Scientist: The target is an SCP2 domain-containing protein from Alphaproteobacteria: MKIDEIIEAAQARENDLKLLNHTVLFDLEEDGKILMDASGDDLKITLNPPNDEAETTLILSKENMEELITGELSPMVAFTMGKVKVLGSKGVALKLSGLLEN

The starting nanobody, numbered sequentially, is: EVQLVESGGGVVQPGGSLRLSCAASGSPISSLNMYWYRQAAGIERELIATILSSGTIDYVDSVKGRFTISRDNSENTMYLQMNSLRAEDTGLYYCAAEQILPFYSTWYWGQGTLVTVSS

This is the structural model for those sequences.
């Protein structure tokens, strides 16, 4: 998938993902950065934002993010096997993993 | 896909002037929020000037009165006129574009053009 298609798939899951109540940065390395702001009433996603500092950052490949969003990769498997590196709040990452499995 | 290419950087003495250009392709700049950022060595990239798709213009205090942002929609190009340059204006200058889409927003970045203010 192209990154904009991955983002649109994530927005299709807004009702689940907005329950996170936190902001997470997905650092896709050379493929870009996706800021997911679930702190308000709506899910706001920004690609390649001007400020890439976040309390919680998930570092992963674009391919792994695609598979997480589509459900082909279990979040628990991804975290356990080191496919996702967490910087900052592990509690936010765990909450997000539960939301992705729905 | 929006692409941005900066030009016009160079070496200038304090008090001098430079005009930067940001040529855009892939979307009309009239539909984008456009920005100038700069980055000095060892410092985070800082916003310095904004021109919104509406035409609303804003500047940070450190450049207000010295820098002027503008655009030419027919040339699909944004400009930054920099006057009364100071040593602290030295840095890599980026243009940026924010495209607001129905489901997300996305930012595009140029590679930067270097401005050196030295005697």
């Amino acid at each position: 998938m192209k990154i904009d298609e991955i983002i649109e798939a994530a927005q299709a899951r807004e009702n689940d993902l907005k329950l996170l109540n936190h902001t997470v940065l997905f650092d896709l390395e050379e493929d870009g950065k996706i800021l997911m702001d679930a702190s308000g009433d709506d899910l706001k996603i920004t690609l390649n934002p001007p400020n890439d500092e976040a309390e919680t950052t998930l570092i992963l490949s674009k391919e792994n993010m695609e598979e997480l969003i589509t459900g082909e990769l279990s979040p628990m498997v991804a975290f356990t096997m080191g496919k996702v590196k967490v910087l900052g709040s592990k509690g936010v990452a765990l909450k997000l993993s539960g939301l992705l499995e729905n | 896909e929006v692409q941005l290419v900066e030009s016009g950087g160079g070496v200038v003495q304090p008090g001098g002037s430079l005009r930067l250009s940001c040529a855009a392709s892939g979307s009309p700049i009239s539909s984008l929020n456009m920005y100038w950022y700069r980055q000095a060595a060892g410092i985070e990239r800082e916003l310095i000037a904004t021109i919104l798709s509406s035409g609303t213009i804003d500047y940070v205090d450190s450049v207000k009165g010295r820098f002027t942002i503008s655009r030419d929609n027919s040339e699909n190009t944004m400009y930054l006129q920099m006057n009364s340059l100071r040593a602290e204006d030295t840095g890599l200058y980026y243009c940026a574009a924010e495209q607001i889409l129905p489901f997300y927003s996305t930012w595009y970045w140029g590679q930067g053009t270097l401005v050196t203010v030295s005697s």

Colleague: Every structure and outcome here is predicted, and none comes from measurement.

Scientist: For the first round, does W107->N make the nanobody a better binder, a worse one, or an equivalent one?

Colleague: A far worse one, by prediction. W107, in CDR3, forms a backbone hydrogen bond with the target's L47 and lies against its N48, P49 and P50 loop. With asparagine, no reliable bound arrangement emerges. A small polar side chain probably cannot replace a broad ring against those prolines.

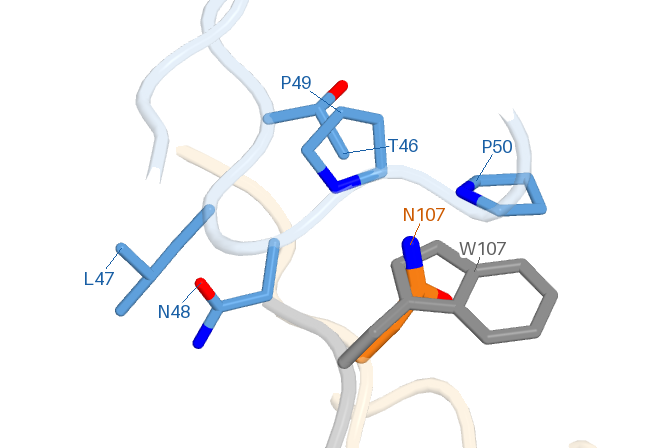
W107->N beside target residues T46 to P50, with the old side chain gray, the new one orange and the target's residues blue. Dashes in these pictures mark polar contacts in a single prediction; a bond that most other predictions lack is treated as absent in the text.

Scientist: Should I expect F103->Q to boost binding?

Colleague: No, expect about the same binding. Either residue at this CDR3 position touches the target's helical Q11 and hydrogen-bonds to it through the binder's backbone, so the ring seems dispensable. We keep F103.

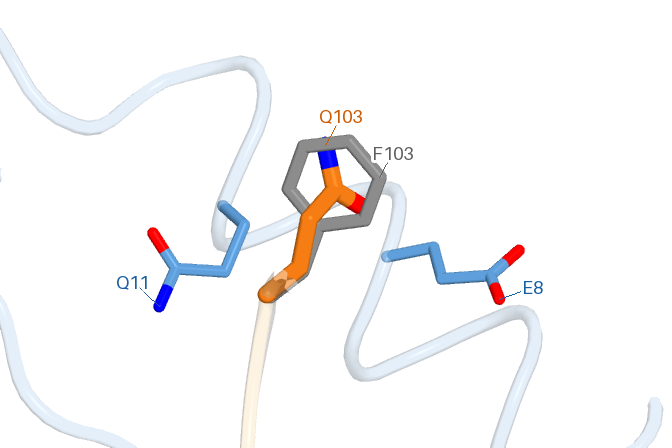
F103->Q beside target E8 and Q11.

Scientist: If F103->Y were made, would binding suffer?

Colleague: No, it is predicted to hold steady. Tyrosine keeps both interactions with target Q11 and also reaches E8, but that extra contact brings no evident benefit. The baseline stays.

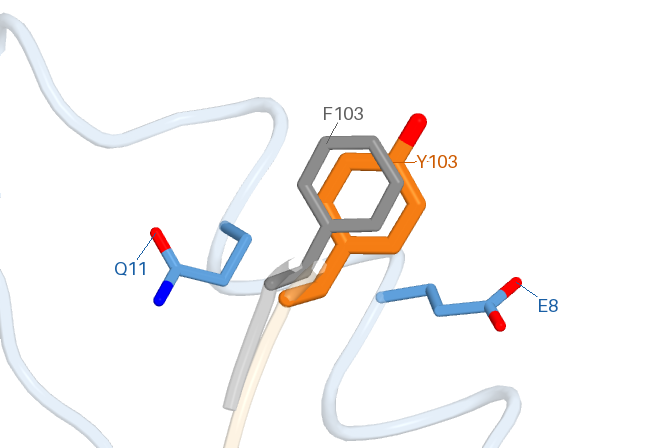
F103->Y near target E8 and Q11.

Scientist: Evaluate S105->T: better, worse, or equivalent?

Colleague: Far better in the predictions, and it becomes the baseline. The backbone of this CDR3 residue pairs with the target strand at I45 and L47 in both versions. Serine hydrogen-bonds to target T46, whereas threonine packs against it. The added methyl group may improve the fit, and threonine's branching favors an extended backbone suited to strand pairing.

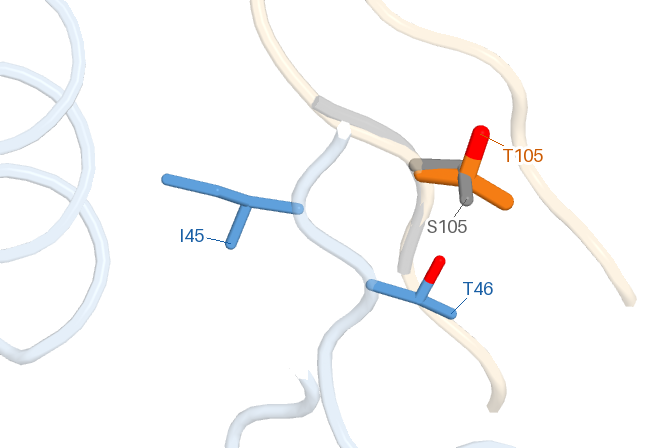
S105->T with target I45 and T46.

Scientist: Should I expect a boost from W107->G?

Colleague: No, expect a steep decline. Glycine removes the whole side chain that covers target N48, P49 and P50, and the binder can no longer be placed with confidence. Extra backbone flexibility may compound the loss.

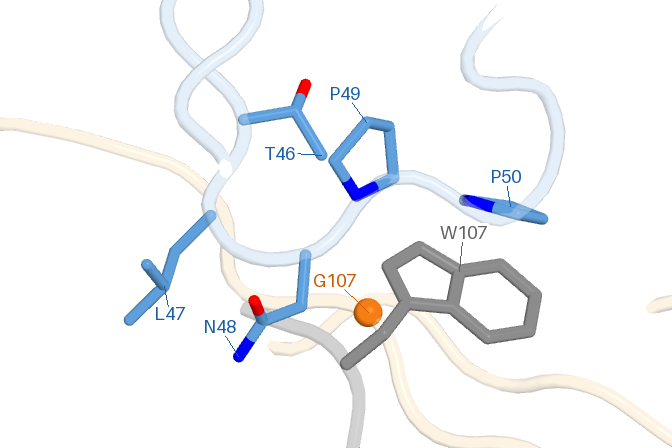
W107->G beside target residues T46 to P50.

Scientist: Would binding suffer with F103->L?

Colleague: No, predicted binding improves, and L103 is carried forward. In this baseline, F103 offers only its backbone hydrogen bond to target Q11. Leucine keeps that and rests against E8 and Q11. Its shape may suit the helix surface, though tyrosine reaches the same residues in the starting design without benefit, so contacts alone don't explain the gain.

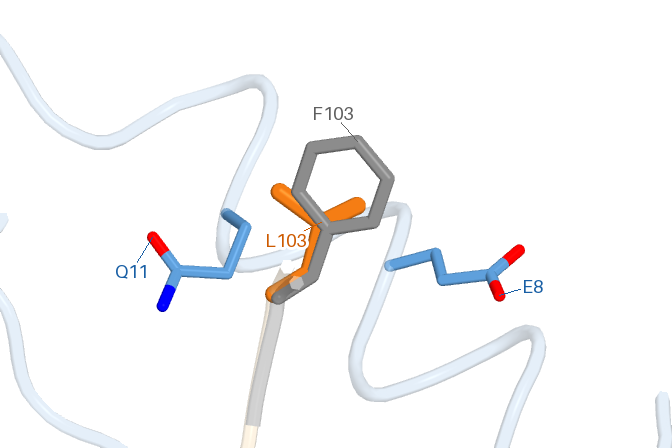
F103->L next to target E8 and Q11.

Scientist: Is T105->F better, worse, or equivalent?

Colleague: Far worse, as modelled. The backbone pairing and the contact with target T46 survive, the ring reaches target K44, and binder Y104 gains contact with target L47. Those additions don't account for the decline. Perhaps a bulky ring sits less comfortably on the paired strands than compact threonine.

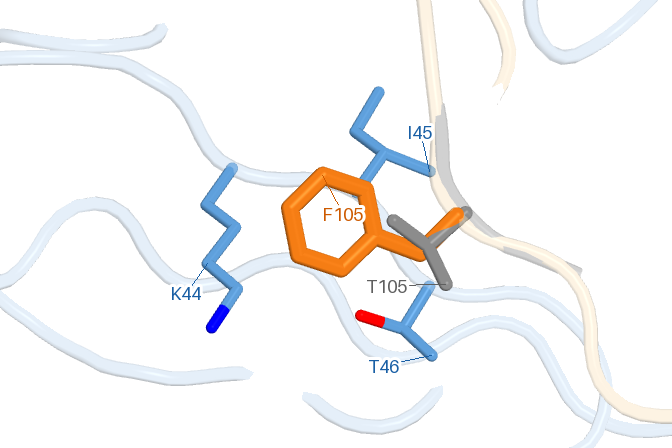
T105->F with target K44, I45 and T46.

Scientist: Should I expect T56->A to help?

Colleague: No, expect essentially no change. Neither residue at this CDR2 position makes lasting contact with the target, which is probably why. The baseline keeps T56.

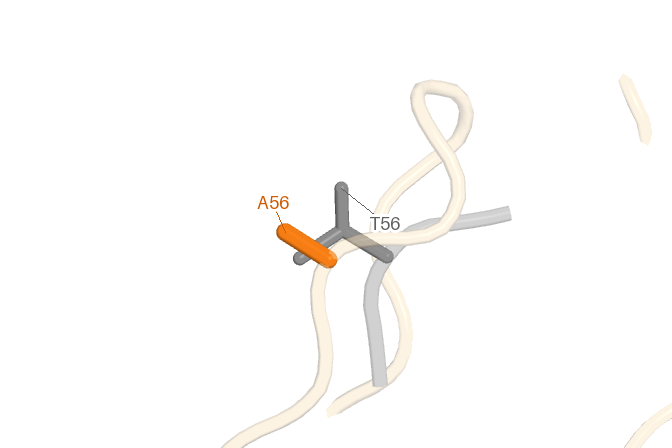
T56->A, with no target residue near enough to show.

Scientist: If T106->L were made, would binding suffer?

Colleague: Yes, predicted binding suffers badly. Both residues at this CDR3 position touch target L47, so the contacts give no clear cause. There may be too little room for leucine where the two backbones run close together.

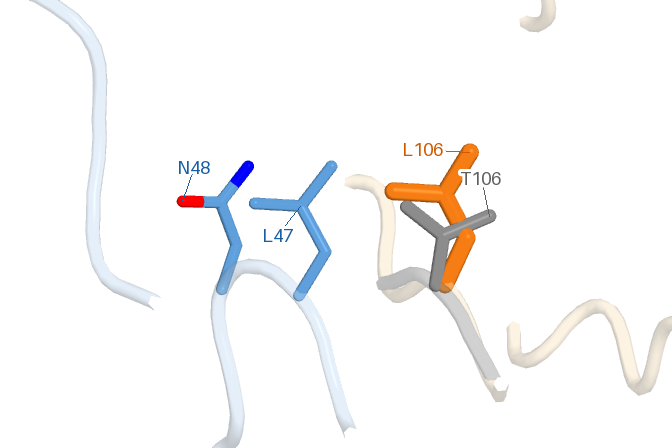
T106->L near target L47 and N48.

Scientist: Evaluate Y104->R: better binder, worse, or equivalent?

Colleague: A much worse binder, by prediction. Y104, in CDR3, lies against D4 and I7 on the target's helix and I45 on its strand. Arginine yields no trustworthy model of the complex. Its charge is plausibly a poor match for the two isoleucines.

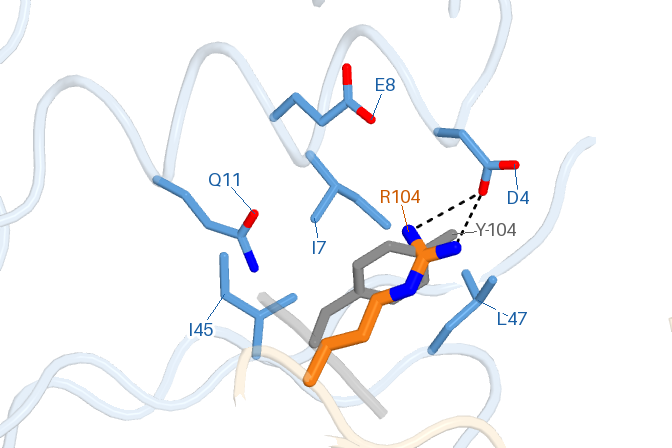
Y104->R among target D4, I7, E8, Q11, I45 and L47.

Scientist: Should I expect Y104->M to boost binding?

Colleague: No, expect a large drop. Methionine retains target I7 but loses D4 and I45, and binder L103 loses its contact with target E8. Being hydrophobic seems insufficient, as the thin, flexible chain doesn't bridge helix and strand the way tyrosine does.

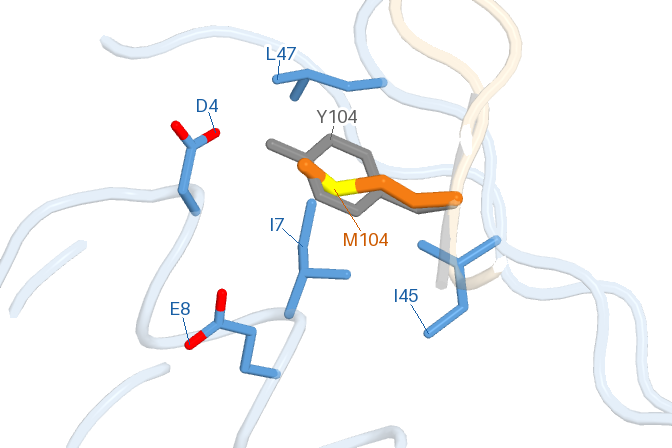
Y104->M among target D4, I7, E8, I45 and L47.

Scientist: Would T106->A hurt binding?

Colleague: No, binding is predicted to improve, and this mutation joins the baseline. Alanine still touches target L47, and binder Y104 now reaches L47 too. Given leucine's poor result here, I infer that a smaller side chain lets CDR3 settle more snugly against the strand.

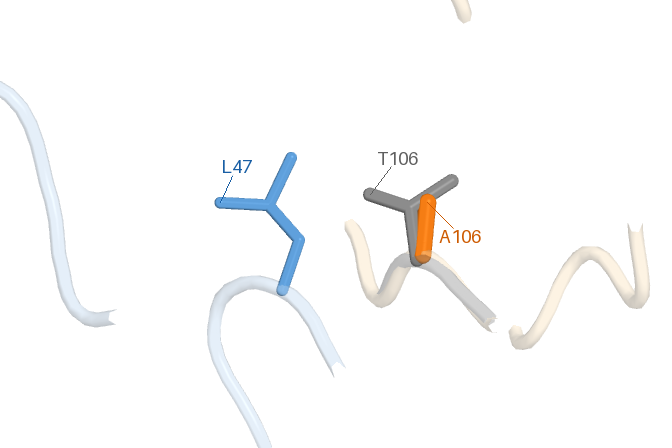
T106->A beside target L47.

Scientist: How does T105->S compare on this baseline: better, worse, or equivalent?

Colleague: Worse, in the predictions. The backbone still pairs with target I45 and L47, but packing against T46 reverts to a hydrogen bond. Threonine's methyl group appears to remain useful with L103 and A106 in the binder.

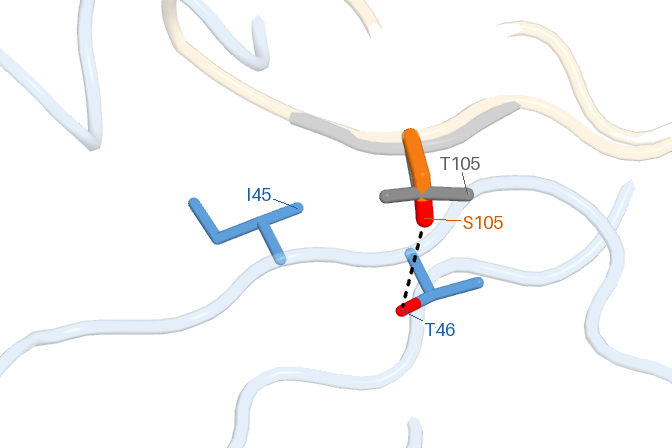
T105->S with target I45 and T46.

Scientist: Should I expect a gain from W107->L?

Colleague: No, expect a sharp decline. Leucine keeps the backbone bond to target L47 and touches N48 and P49, but misses P50. Binder T105 also loses its packing against target T46. The binder's E44 and R45 pick up target N51, through packing and a backbone hydrogen bond respectively, which apparently doesn't compensate.

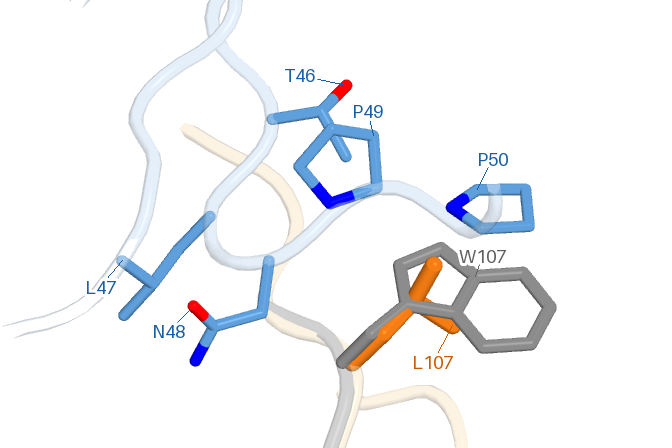
W107->L beside target residues T46 to P50.

Scientist: If Y104->R were made now, with A106 in place, would binding suffer?

Colleague: Yes, the predicted loss is again large. This time arginine is placed, forming a salt bridge with target D4 and touching I7. But it gives up I45 and L47, and binder L103 loses target E8. The charge pair seems a poor trade for that packing.

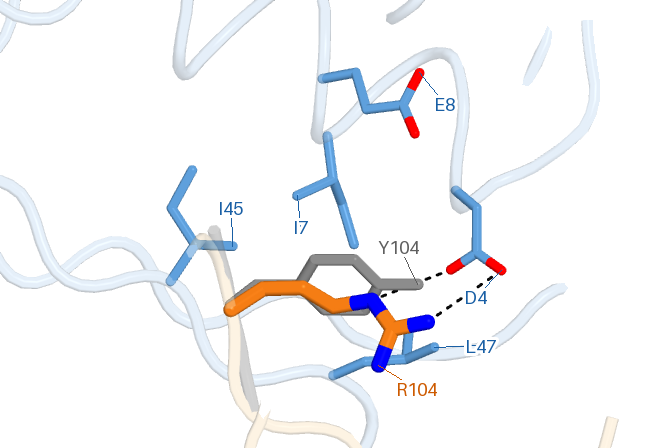
Y104->R among target D4, I7, E8, I45 and L47.

Scientist: Evaluate Y104->H: better, worse, or equivalent?

Colleague: Far worse, as computed. Histidine holds on to target I7 and I45 but reaches neither D4 nor L47. Its ring is probably too small and polar to fill tyrosine's place.

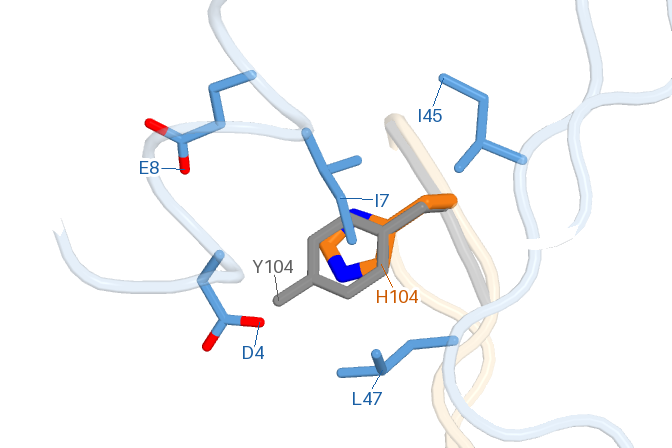
Y104->H among target D4, I7, E8, I45 and L47.

Scientist: Should I expect W107->Y to boost binding?

Colleague: No, expect a decline. Tyrosine keeps the backbone bond to target L47 and the contact with P50, and adds T46, but leaves N48 and P49. The loss is milder than with the other replacements here, suggesting that an aromatic ring against P50 does part of tryptophan's job.

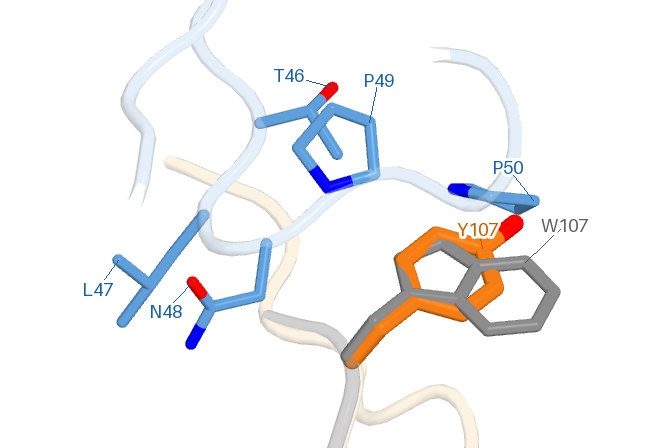
W107->Y beside target residues T46 to P50.

Scientist: Would binding suffer with T105->L?

Colleague: Yes, it is predicted to weaken. Leucine makes the same backbone bonds to target I45 and L47 and also rests on T46, so the contacts leave the difference unexplained. Threonine, which branches right next to the backbone, may support the strand shape better.

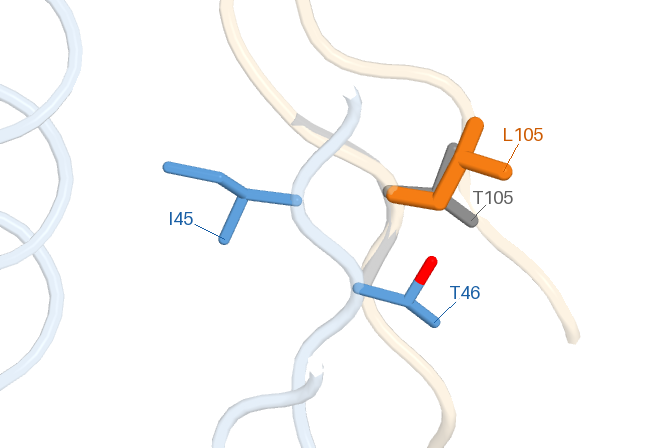
T105->L with target I45 and T46.

Scientist: Which design comes out best overall?

Colleague: The one carrying F103->L/S105->T/T106->A. It is predicted to bind far better than the start, with a confidently modelled interface: EVQLVESGGGVVQPGGSLRLSCAASGSPISSLNMYWYRQAAGIERELIATILSSGTIDYVDSVKGRFTISRDNSENTMYLQMNSLRAEDTGLYYCAAEQILPLYTAWYWGQGTLVTVSS

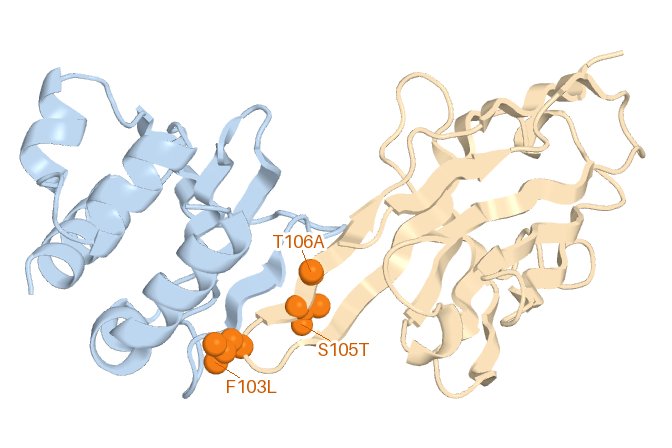
The final complex, with the target pale blue, the binder pale orange and the side chains that differ from the start as orange spheres.

Scientist: So what does this target want from a binder?

Colleague: The predictions favor a CDR3 that runs along the target's I45 to L47 strand, paired through the backbone at binder positions 105 and 107. Two large aromatic side chains anchor it. Y104 spans the target's helix and strand, and W107 covers its N48 to P50 loop. The binder's framework Y37 and W109 also rest on target P50, and W109 hydrogen-bonds to the backbone of target N48, though no round tests either.

Around those anchors, the predictions favor leucine at binder position 103 against the helix, compact, branched threonine at 105, and small alanine at 106. They argue against bulk at 105 or 106, and against trading either anchor for something smaller, more flexible or charged, even when that brings a new hydrogen bond or salt bridge.